The target is the bacterial plasmid stabilization system protein, of which this sequence may be a single domain: MYNLIIRPRAEKHFAKLPQKLQERVLKGLRKLESDPFQAGLDIKKLAGTQRSYRLRISEIRVIYQLDTNSHQVSVEDIDFRRTTTY
The starting binder is a nanobody, numbered here sequentially along the chain rather than by an antibody scheme: QVQLQESGGGLVQPGGSLRLSCAASGRTSDTFSNSWFRQAPGKEREFVAVAYWEYGLIFYADSVQGRFTVSRDDAKNTVYLQMNSLKPEDTAVYYCAINLRPGGDGNYDYWGQGTQVTVSS

Co-folded model of the target and the binder:
Amino acid sequence: MYNLIIRPRAEKHFAKLPQKLQERVLKGLRKLESDPFQAGLDIKKLAGTQRSYRLRISEIRVIYQLDTNSHQVSVEDIDFRRTTTY
Amino acid sequence: QVQLQESGGGLVQPGGSLRLSCAASGRTSDTFSNSWFRQAPGKEREFVAVAYWEYGLIFYADSVQGRFTVSRDDAKNTVYLQMNSLKPEDTAVYYCAINLRPGGDGNYDYWGQGTQVTVSS
């Protein structure tokens, strides 16, 4: 079981999501809290990062860092999925 | 209609503890979320913690994780914020807020009046 932390930016974005998406994201985050390695989660490790991952839930992506030693999931971003150009 | 009243604020030395209470009055047994925010003078209101009770999830801002704990007493219709290892930077007016339903477009249905927490030598 993991402790969830949320960056203020991610909480602010989450609070603006429509009802249906908020509920889906919360269900996904509960699964992540229970076991971040469980089957059925749409997770990808982000290349070039030490501990960053992306969880997809419908049209939402959740970016988080995972610390298995401290049992901590730090949610860095919650936003709509899209093609990102830097 | 729901009215929220915070209490338990005060003056405390660095390293000290306080427990804030957010007592709700009114007709609701179904609360989607209970949140705590704080606002220091001259600064924007800042997220501290939120609980989504139906989902068994409690989130904390990074700045308070491991020091602050949210809990509730359903019999008293009261939510608590236990604040340990307080620092001068925790000085602010603390507000509780609730949403009765998801999807408030960043808004909260009800806010309390706030309680002052001052951490100073």

All structures discussed here are modelled, and each change is judged in silico by how favourably a model rates the resulting interface; nothing has been measured.

The short version for the first candidate, Asp30→Asn/Asn99→Arg: likely better binding. Position 30, in the first CDR loop, has no steady contact with the target before or after the change. Position 99, in the third CDR loop, goes from no steady contact to packing against target Ala15, and the binder's Tyr52 gains a hydrogen bond to target Glu11. The longer arginine side chain plausibly extends the contact surface, but the two mutations are not separated, so neither can be credited alone. Both are carried forward, and this design becomes the running best.

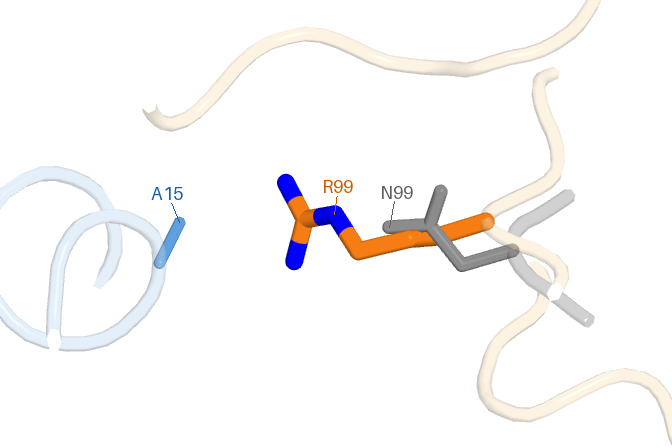
Close-up of Asn99→Arg, with the old side chain in gray, the new one in orange and target residue Ala15 in blue. Throughout, dashed lines are the polar contacts of just the one model drawn; the description keeps to bonds found in a majority of the models.

For Tyr55→Asn/Asp105→His, the predicted affinity flag points down. Tyr55, in the second CDR loop, packs on target Glu23, Leu26 and Lys27. Asn55 replaces that broad contact with a side-chain hydrogen bond to the backbone of Leu26. Position 105, in the third CDR loop, makes only slight contact with Ala15 and Lys16 in either form. The hydrogen bond from Tyr52 to Glu11 disappears, as does the packing of Pro102 on Glu23. A small polar side chain probably cannot replace the surface a tyrosine buries, though the pairing leaves some doubt. Neither mutation is kept.

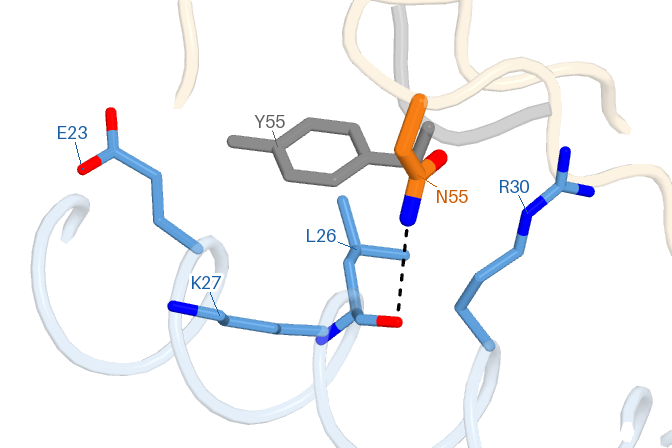
Close-up of Tyr55→Asn, with target residues Glu23, Leu26, Lys27 and Arg30.

The outcome of Phe59→Asn/Pro102→Arg for engagement of the target is predicted to be a large loss. Phe59, in the second CDR loop, packs on target Leu4, Ile6 and Leu29, a wholly nonpolar set. Asn59 keeps only Ile6, adding a hydrogen bond to its backbone. In the third CDR loop, Pro102 packs on Gln19 and Glu23, whereas Arg102 just grazes Gln19. The whole pose shifts, and a new salt bridge between the binder's Arg101 and target Glu23 does not compensate. Placing a polar side chain among nonpolar ones is a likely contributor, but the two mutations are not resolved. The running best stands.

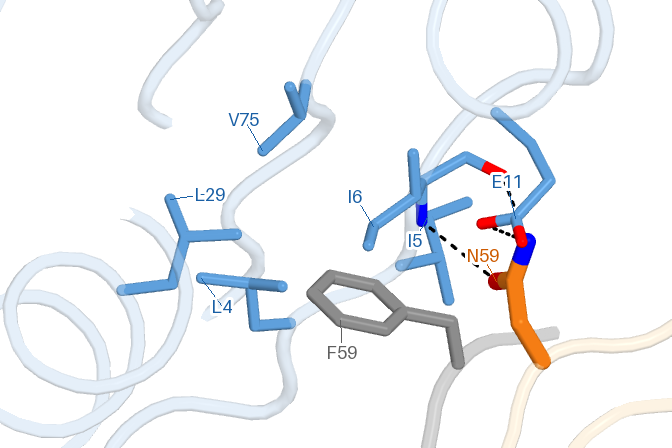
Close-up of Phe59→Asn, with target residues Leu4, Ile5, Ile6, Glu11, Leu29 and Val75.

The short version for Phe59→Tyr/Gly104→Thr: likely much worse binding. Tyr59 still packs on target Leu4, Ile6 and Leu29, so the listed contacts at this position do not change. Gly104, in the third CDR loop, gives up a faint contact with Ala15, Lys16 and Leu17 when it becomes threonine, and Leu57 loses its packing on Leu29 and Glu33. The added hydroxyl of tyrosine may be unwelcome in so nonpolar a setting, but the effect cannot be assigned to either mutation. Both are dropped.

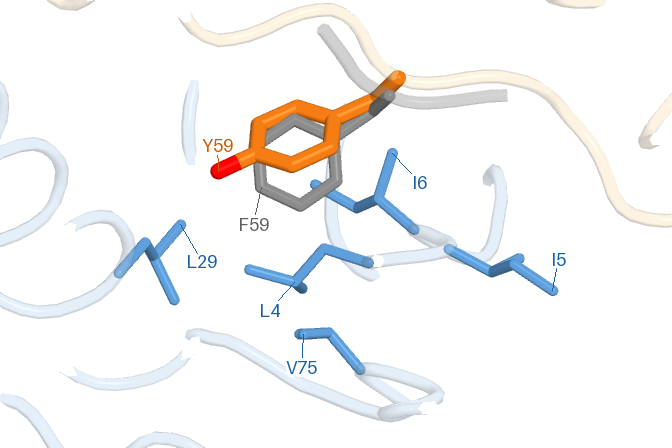
Close-up of Phe59→Tyr, with target residues Leu4, Ile5, Ile6, Leu29 and Val75.

For Leu57→Thr/Tyr108→Gln, the flag for predicted affinity again reads down. Leu57, in the second CDR loop, packs on target Leu26, Leu29, Arg30 and Glu33; Thr57 retains only Leu26. Tyr108, in the third CDR loop, hydrogen-bonds to Glu11, and Gln108 makes no steady contact. Elsewhere, Tyr52 loses its own bond to Glu11 and Gly106 its backbone pairing with Ala15, while Arg99 gains a hydrogen bond to the Ala15 backbone. The smaller, more polar threonine offers less nonpolar surface, which may explain part of the decline. The running best is unchanged.

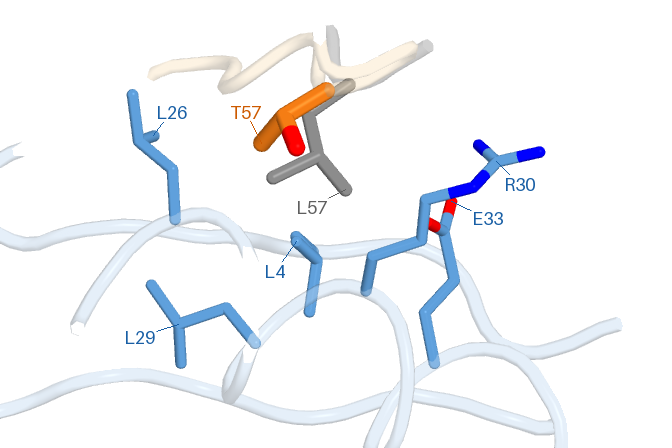
Close-up of Leu57→Thr, with target residues Leu4, Leu26, Leu29, Arg30 and Glu33.

The outcome of Phe32→Met/Gly104→Glu for engagement of the target is, by prediction, a loss. Phe32, in the first CDR loop, packs on target Leu26; Met32 packs instead on Gln19 and Gln22. Glu104 loses the slight contact that Gly104 had. Several interactions appear, among them a salt bridge from the binder's Arg101 to target Glu23, but the bond from Tyr52 to Glu11 and the backbone pairing of Tyr60 with Ile6 are lost. Exchanging a nonpolar partner for two polar ones probably suits methionine poorly, although Glu104 may also contribute. The earlier design is retained.

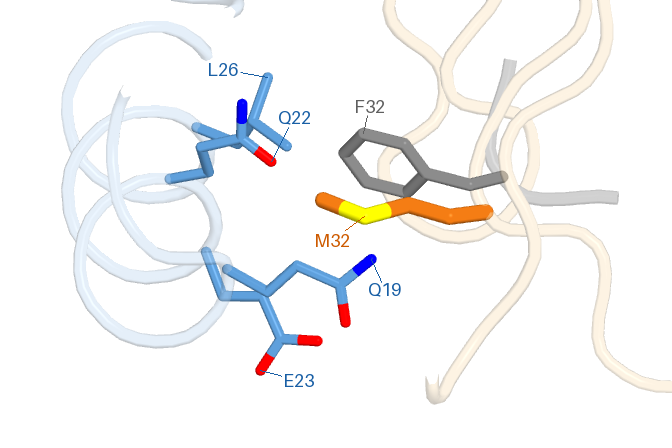
Close-up of Phe32→Met, with target residues Gln19, Gln22, Glu23 and Leu26.

The short version for Gly106→Leu: likely far worse binding. This is a single mutation, so its effect can be read directly. Gly106 lies in the third CDR loop and pairs backbone to backbone with target Ala15. Leu106 has no steady contact with the target, and Pro102 also stops packing on Glu23. Glycine has no side chain, and the bulk of leucine plausibly prevents the close approach that the pairing needs. The glycine stays.

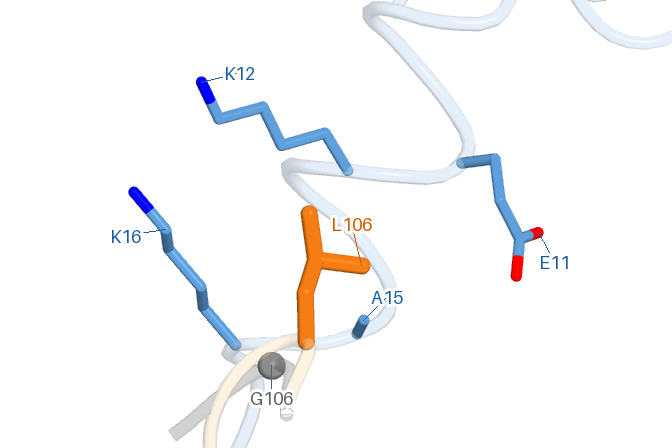
Close-up of Gly106→Leu, with target residues Glu11, Lys12, Ala15 and Lys16.

For Gly103→Asp/Gly106→Leu, the predicted affinity flag is firmly down. Gly103, also in the third CDR loop, gives a backbone hydrogen bond to target Gln22, and Asp103 does not. Leu106 once more lacks the pairing with Ala15. The pose shifts: Phe32 now packs on Gln19, Gln22 and Glu23, while Tyr52 and Tyr60 lose their hydrogen bonds to Glu11 and Ile6. Since Leu106 alone already gives a large predicted loss, the share due to Asp103 remains unknown. The running best does not change.

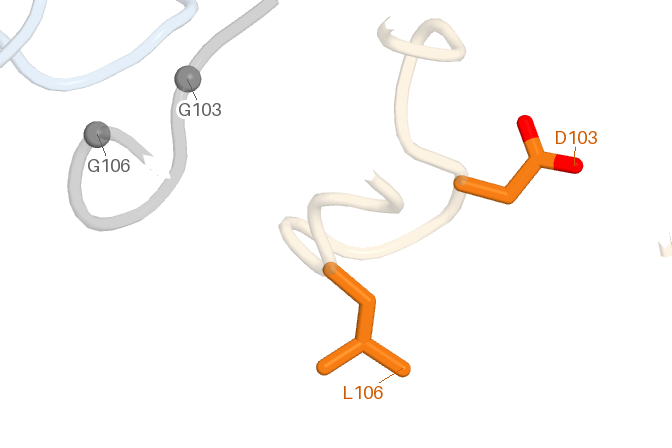
Close-up of Gly103→Asp and Gly106→Leu, the old binder laid onto the new pose, with no target residue close enough to be drawn.

The outcome of Tyr52→Val for engagement of the target is predicted to be a severe loss. Tyr52, in the second CDR loop, combines a hydrogen bond to target Glu11 with packing on Phe14 and Leu26. With valine, the model no longer settles on a pose it trusts, so the new contacts cannot be read. Valine is smaller and has no polar group, and so can offer neither the hydrogen bond nor the aromatic surface; this is the likely reason. Tyr52 is retained.

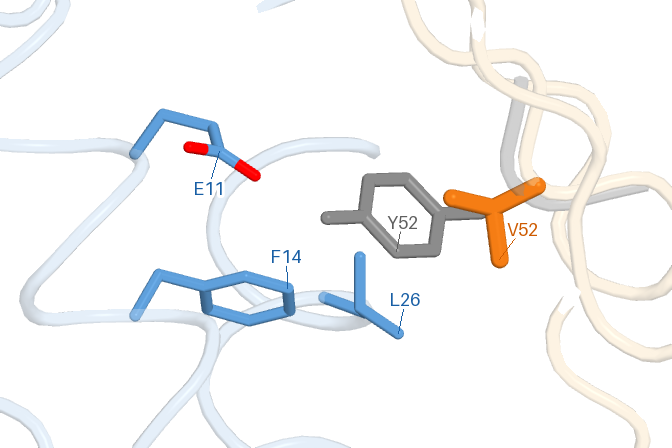
Close-up of Tyr52→Val, with target residues Glu11, Phe14 and Leu26.

The short version for Tyr55→Met: likely much worse binding. Met55 still packs on target Leu26 and Lys27 and gains a backbone hydrogen bond to Arg30, but its contact with Glu23 is gone. Arg99 forms a salt bridge with Glu11, while Gly106 loses its backbone pairing with Ala15. Losing the aromatic ring may matter, as it may have with Asn55, yet the mixed contacts do not account for so large a drop. The tyrosine remains in the running best.

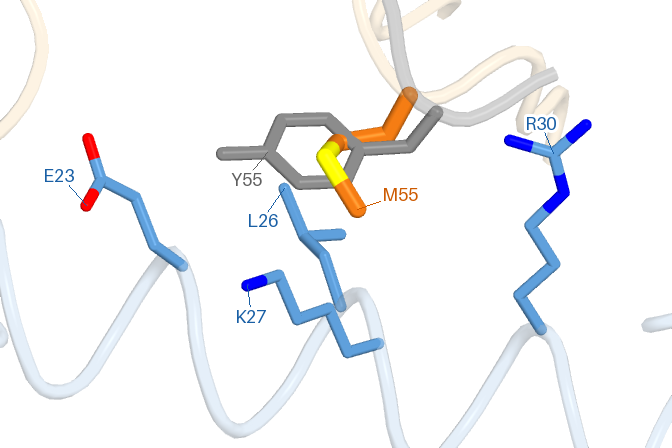
Close-up of Tyr55→Met, with target residues Glu23, Leu26, Lys27 and Arg30.

For Phe32→Leu, the predicted affinity flag drops sharply. Leu32 gives up the packing on target Leu26 and only brushes Gln22. Leu57 loses contact with Leu29 and Glu33, and Tyr60 its backbone pairing with Ile6, while Tyr55 gains a backbone hydrogen bond to Arg30. Leucine is nonpolar too, so the inference is that the larger aromatic ring, more than nonpolar character alone, serves this position. Phe32 is kept.

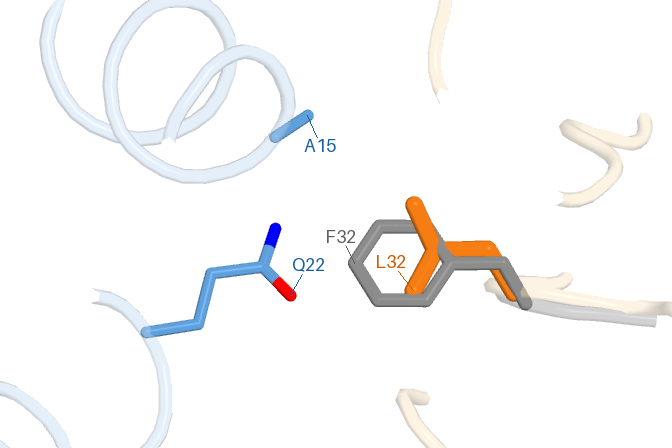
Close-up of Phe32→Leu, the old binder laid onto the new pose, with target residues Ala15 and Gln22.

The outcome of Gly106→Ser for engagement of the target is, in the model, a large loss. Ser106 packs on target Lys16, but the backbone pairing with Ala15 is missing. Gly104 forms a new backbone pairing with Leu17, whereas Tyr52 loses its bond to Glu11 and Pro102 its packing on Glu23. Serine is small, so even a modest side chain seems poorly tolerated here. The running best keeps its glycine.

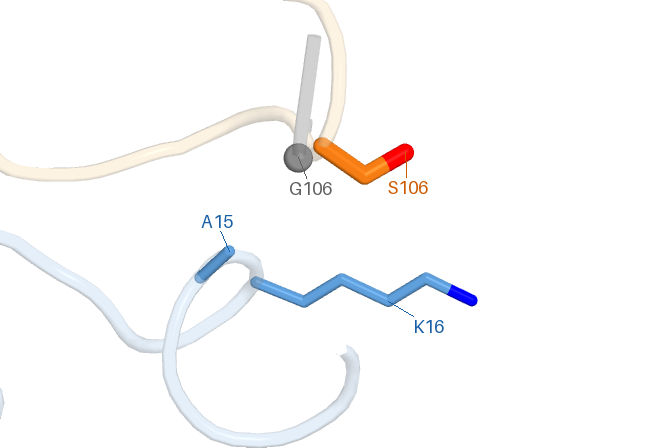
Close-up of Gly106→Ser, with target residues Ala15 and Lys16.

The short version for Gly106→Arg/Tyr108→His: likely far worse binding. Neither Arg106 nor His108 makes steady contact with the target, so the backbone pairing with Ala15 and the hydrogen bond from Tyr108 to Glu11 both vanish. Tyr52 loses its bond to Glu11 as well. A long, charged side chain at 106 is a plausible cause, given the results for leucine and serine, but the contribution of His108 is not isolated. Neither mutation is carried forward.

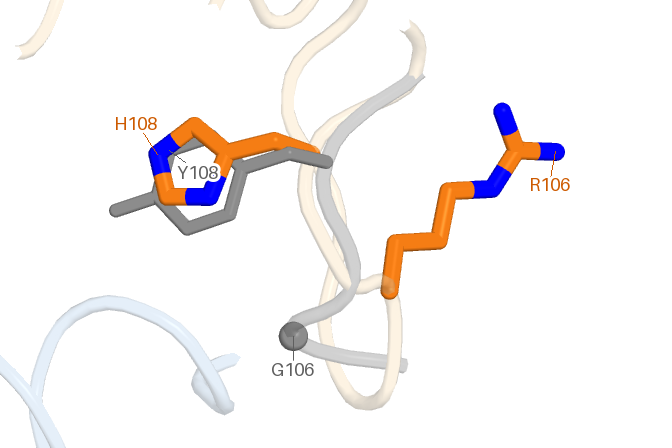
Close-up of Gly106→Arg and Tyr108→His, the old binder laid onto the new pose, with no target residue close enough to be drawn.

For Phe32→Ser, the predicted affinity flag is down. Ser32 loses the packing on target Leu26 and only skims Gln22. Pro102 no longer packs on Glu23, and Gly106 loses its pairing with Ala15, although Tyr55 gains a backbone hydrogen bond to Arg30. A small polar side chain cannot supply the aromatic surface, which probably explains the direction. The contacts do not explain why serine is predicted to fare less badly than leucine. Phe32 stays.

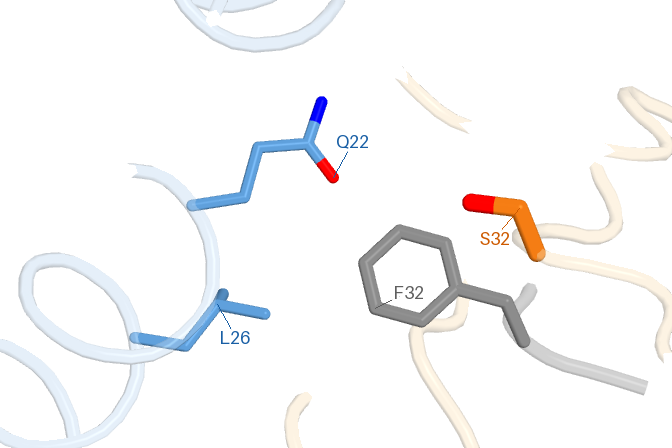
Close-up of Phe32→Ser, with target residues Gln22 and Leu26.

The outcome of Tyr52→Ser for engagement of the target is predicted to be a heavy loss. As with valine, the model reaches no pose it can trust, so there are no new contacts to compare with the tyrosine's bond to Glu11 and packing on Phe14 and Leu26. Serine does carry a hydroxyl, which suggests that a polar group without the aromatic ring is not enough. The running best holds.

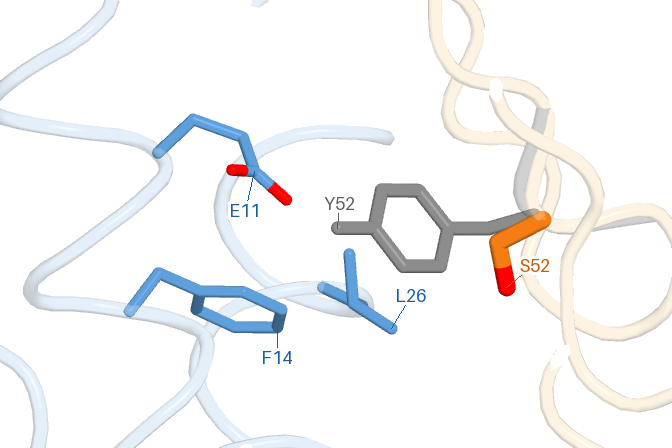
Close-up of Tyr52→Ser, the variant laid onto the earlier design's pose, with target residues Glu11, Phe14 and Leu26.

The short version for Gly56→Lys: likely no real change. Gly56, in the second CDR loop, lies at the margin of the interface, with slight contact to target Arg30 and Glu33. Lys56 packs on Arg30 but brings a like charge close to it, and Tyr52 loses its bond to Glu11. Added contact and charge repulsion may roughly cancel. The mutation is not adopted.

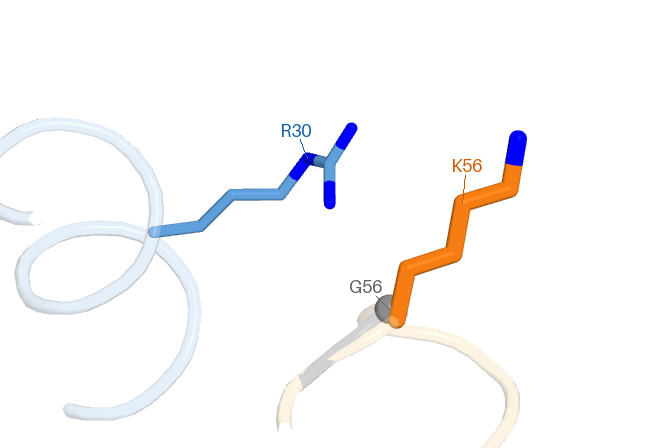
Close-up of Gly56→Lys, with target residue Arg30.

For Asn34→Thr, the predicted affinity flag is strongly up. Position 34 belongs to the first CDR loop and has no steady contact with the target as either residue. The gains lie elsewhere: the framework residue Gln65 hydrogen-bonds to target Gln72, and Arg99 forms a salt bridge with Glu11, a pairing of opposite charges. Any benefit must therefore be indirect, and the contacts do not show how threonine produces it. Thr34 joins Asn30 and Arg99 in the new running best.

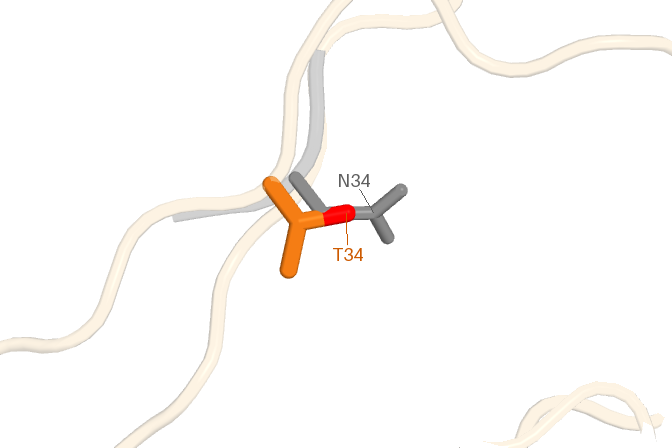
Close-up of Asn34→Thr, with no target residue close enough to be drawn.

The outcome of Gly103→Ala/Gly106→Pro for engagement of the target is predicted to be a loss. Ala103 lacks the backbone hydrogen bond to target Gln22, and Pro106 packs on Lys16 in place of the backbone pairing with Ala15. Two backbone interactions thus go together, which probably outweighs the added packing, though the mutations are not separated. Both glycines are retained.

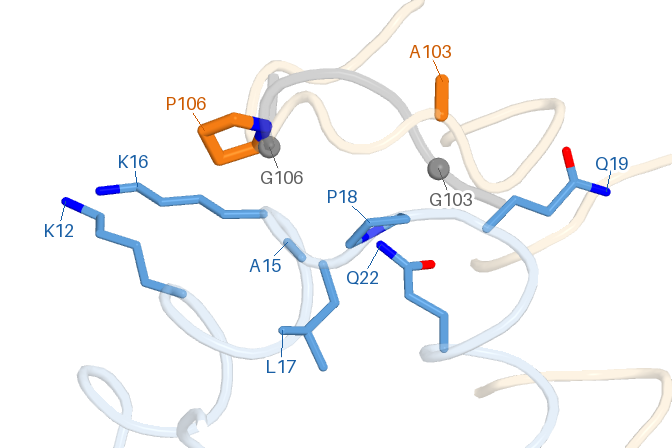
Close-up of Gly103→Ala and Gly106→Pro, with target residues Lys12, Ala15, Lys16, Leu17, Pro18, Gln19 and Gln22.

The overall best is therefore the starting nanobody with Asp30→Asn, Asn34→Thr and Asn99→Arg, predicted to bind far better than the start: QVQLQESGGGLVQPGGSLRLSCAASGRTSNTFSTSWFRQAPGKEREFVAVAYWEYGLIFYADSVQGRFTVSRDDAKNTVYLQMNSLKPEDTAVYYCAIRLRPGGDGNYDYWGQGTQVTVSS

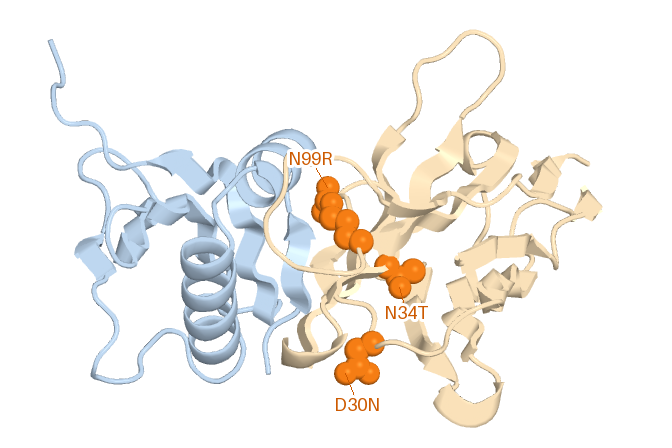
The whole final complex, with the target in pale blue, the binder in pale orange and the side chains that differ from the start as orange spheres.

Taken together, the predictions favor a binder that sets aromatic and nonpolar side chains against this target and brings the third CDR loop close through its backbone. Tyr52 appears to need both its ring and its polar group, since it faces Glu11 as well as Phe14 and Leu26; neither valine nor serine suffices. Position 55 favors tyrosine over methionine and, less certainly, asparagine. Position 32 favors phenylalanine: leucine and serine both fare worse, as does methionine in a paired change. Phe59 sits among Leu4, Ile6 and Leu29, and Leu57 reaches Leu26 and Leu29; more polar replacements at both coincide with predicted losses, but always alongside a second mutation.

Gly106 is best left without a side chain. Leucine and serine each cost a great deal alone, and arginine and proline also fall short in combination. Gly103 and Tyr108 look worth keeping for their hydrogen bonds to Gln22 and Glu11, although neither has been tested by itself. A positive charge at position 99 can meet Glu11, but that salt bridge also appears in the much weaker Met55 candidate, so it is no guarantee. Added positive charge near Arg30 brings no predicted gain. Finally, Thr34 shows that a residue without target contact can still matter, for reasons the modelled contacts leave open.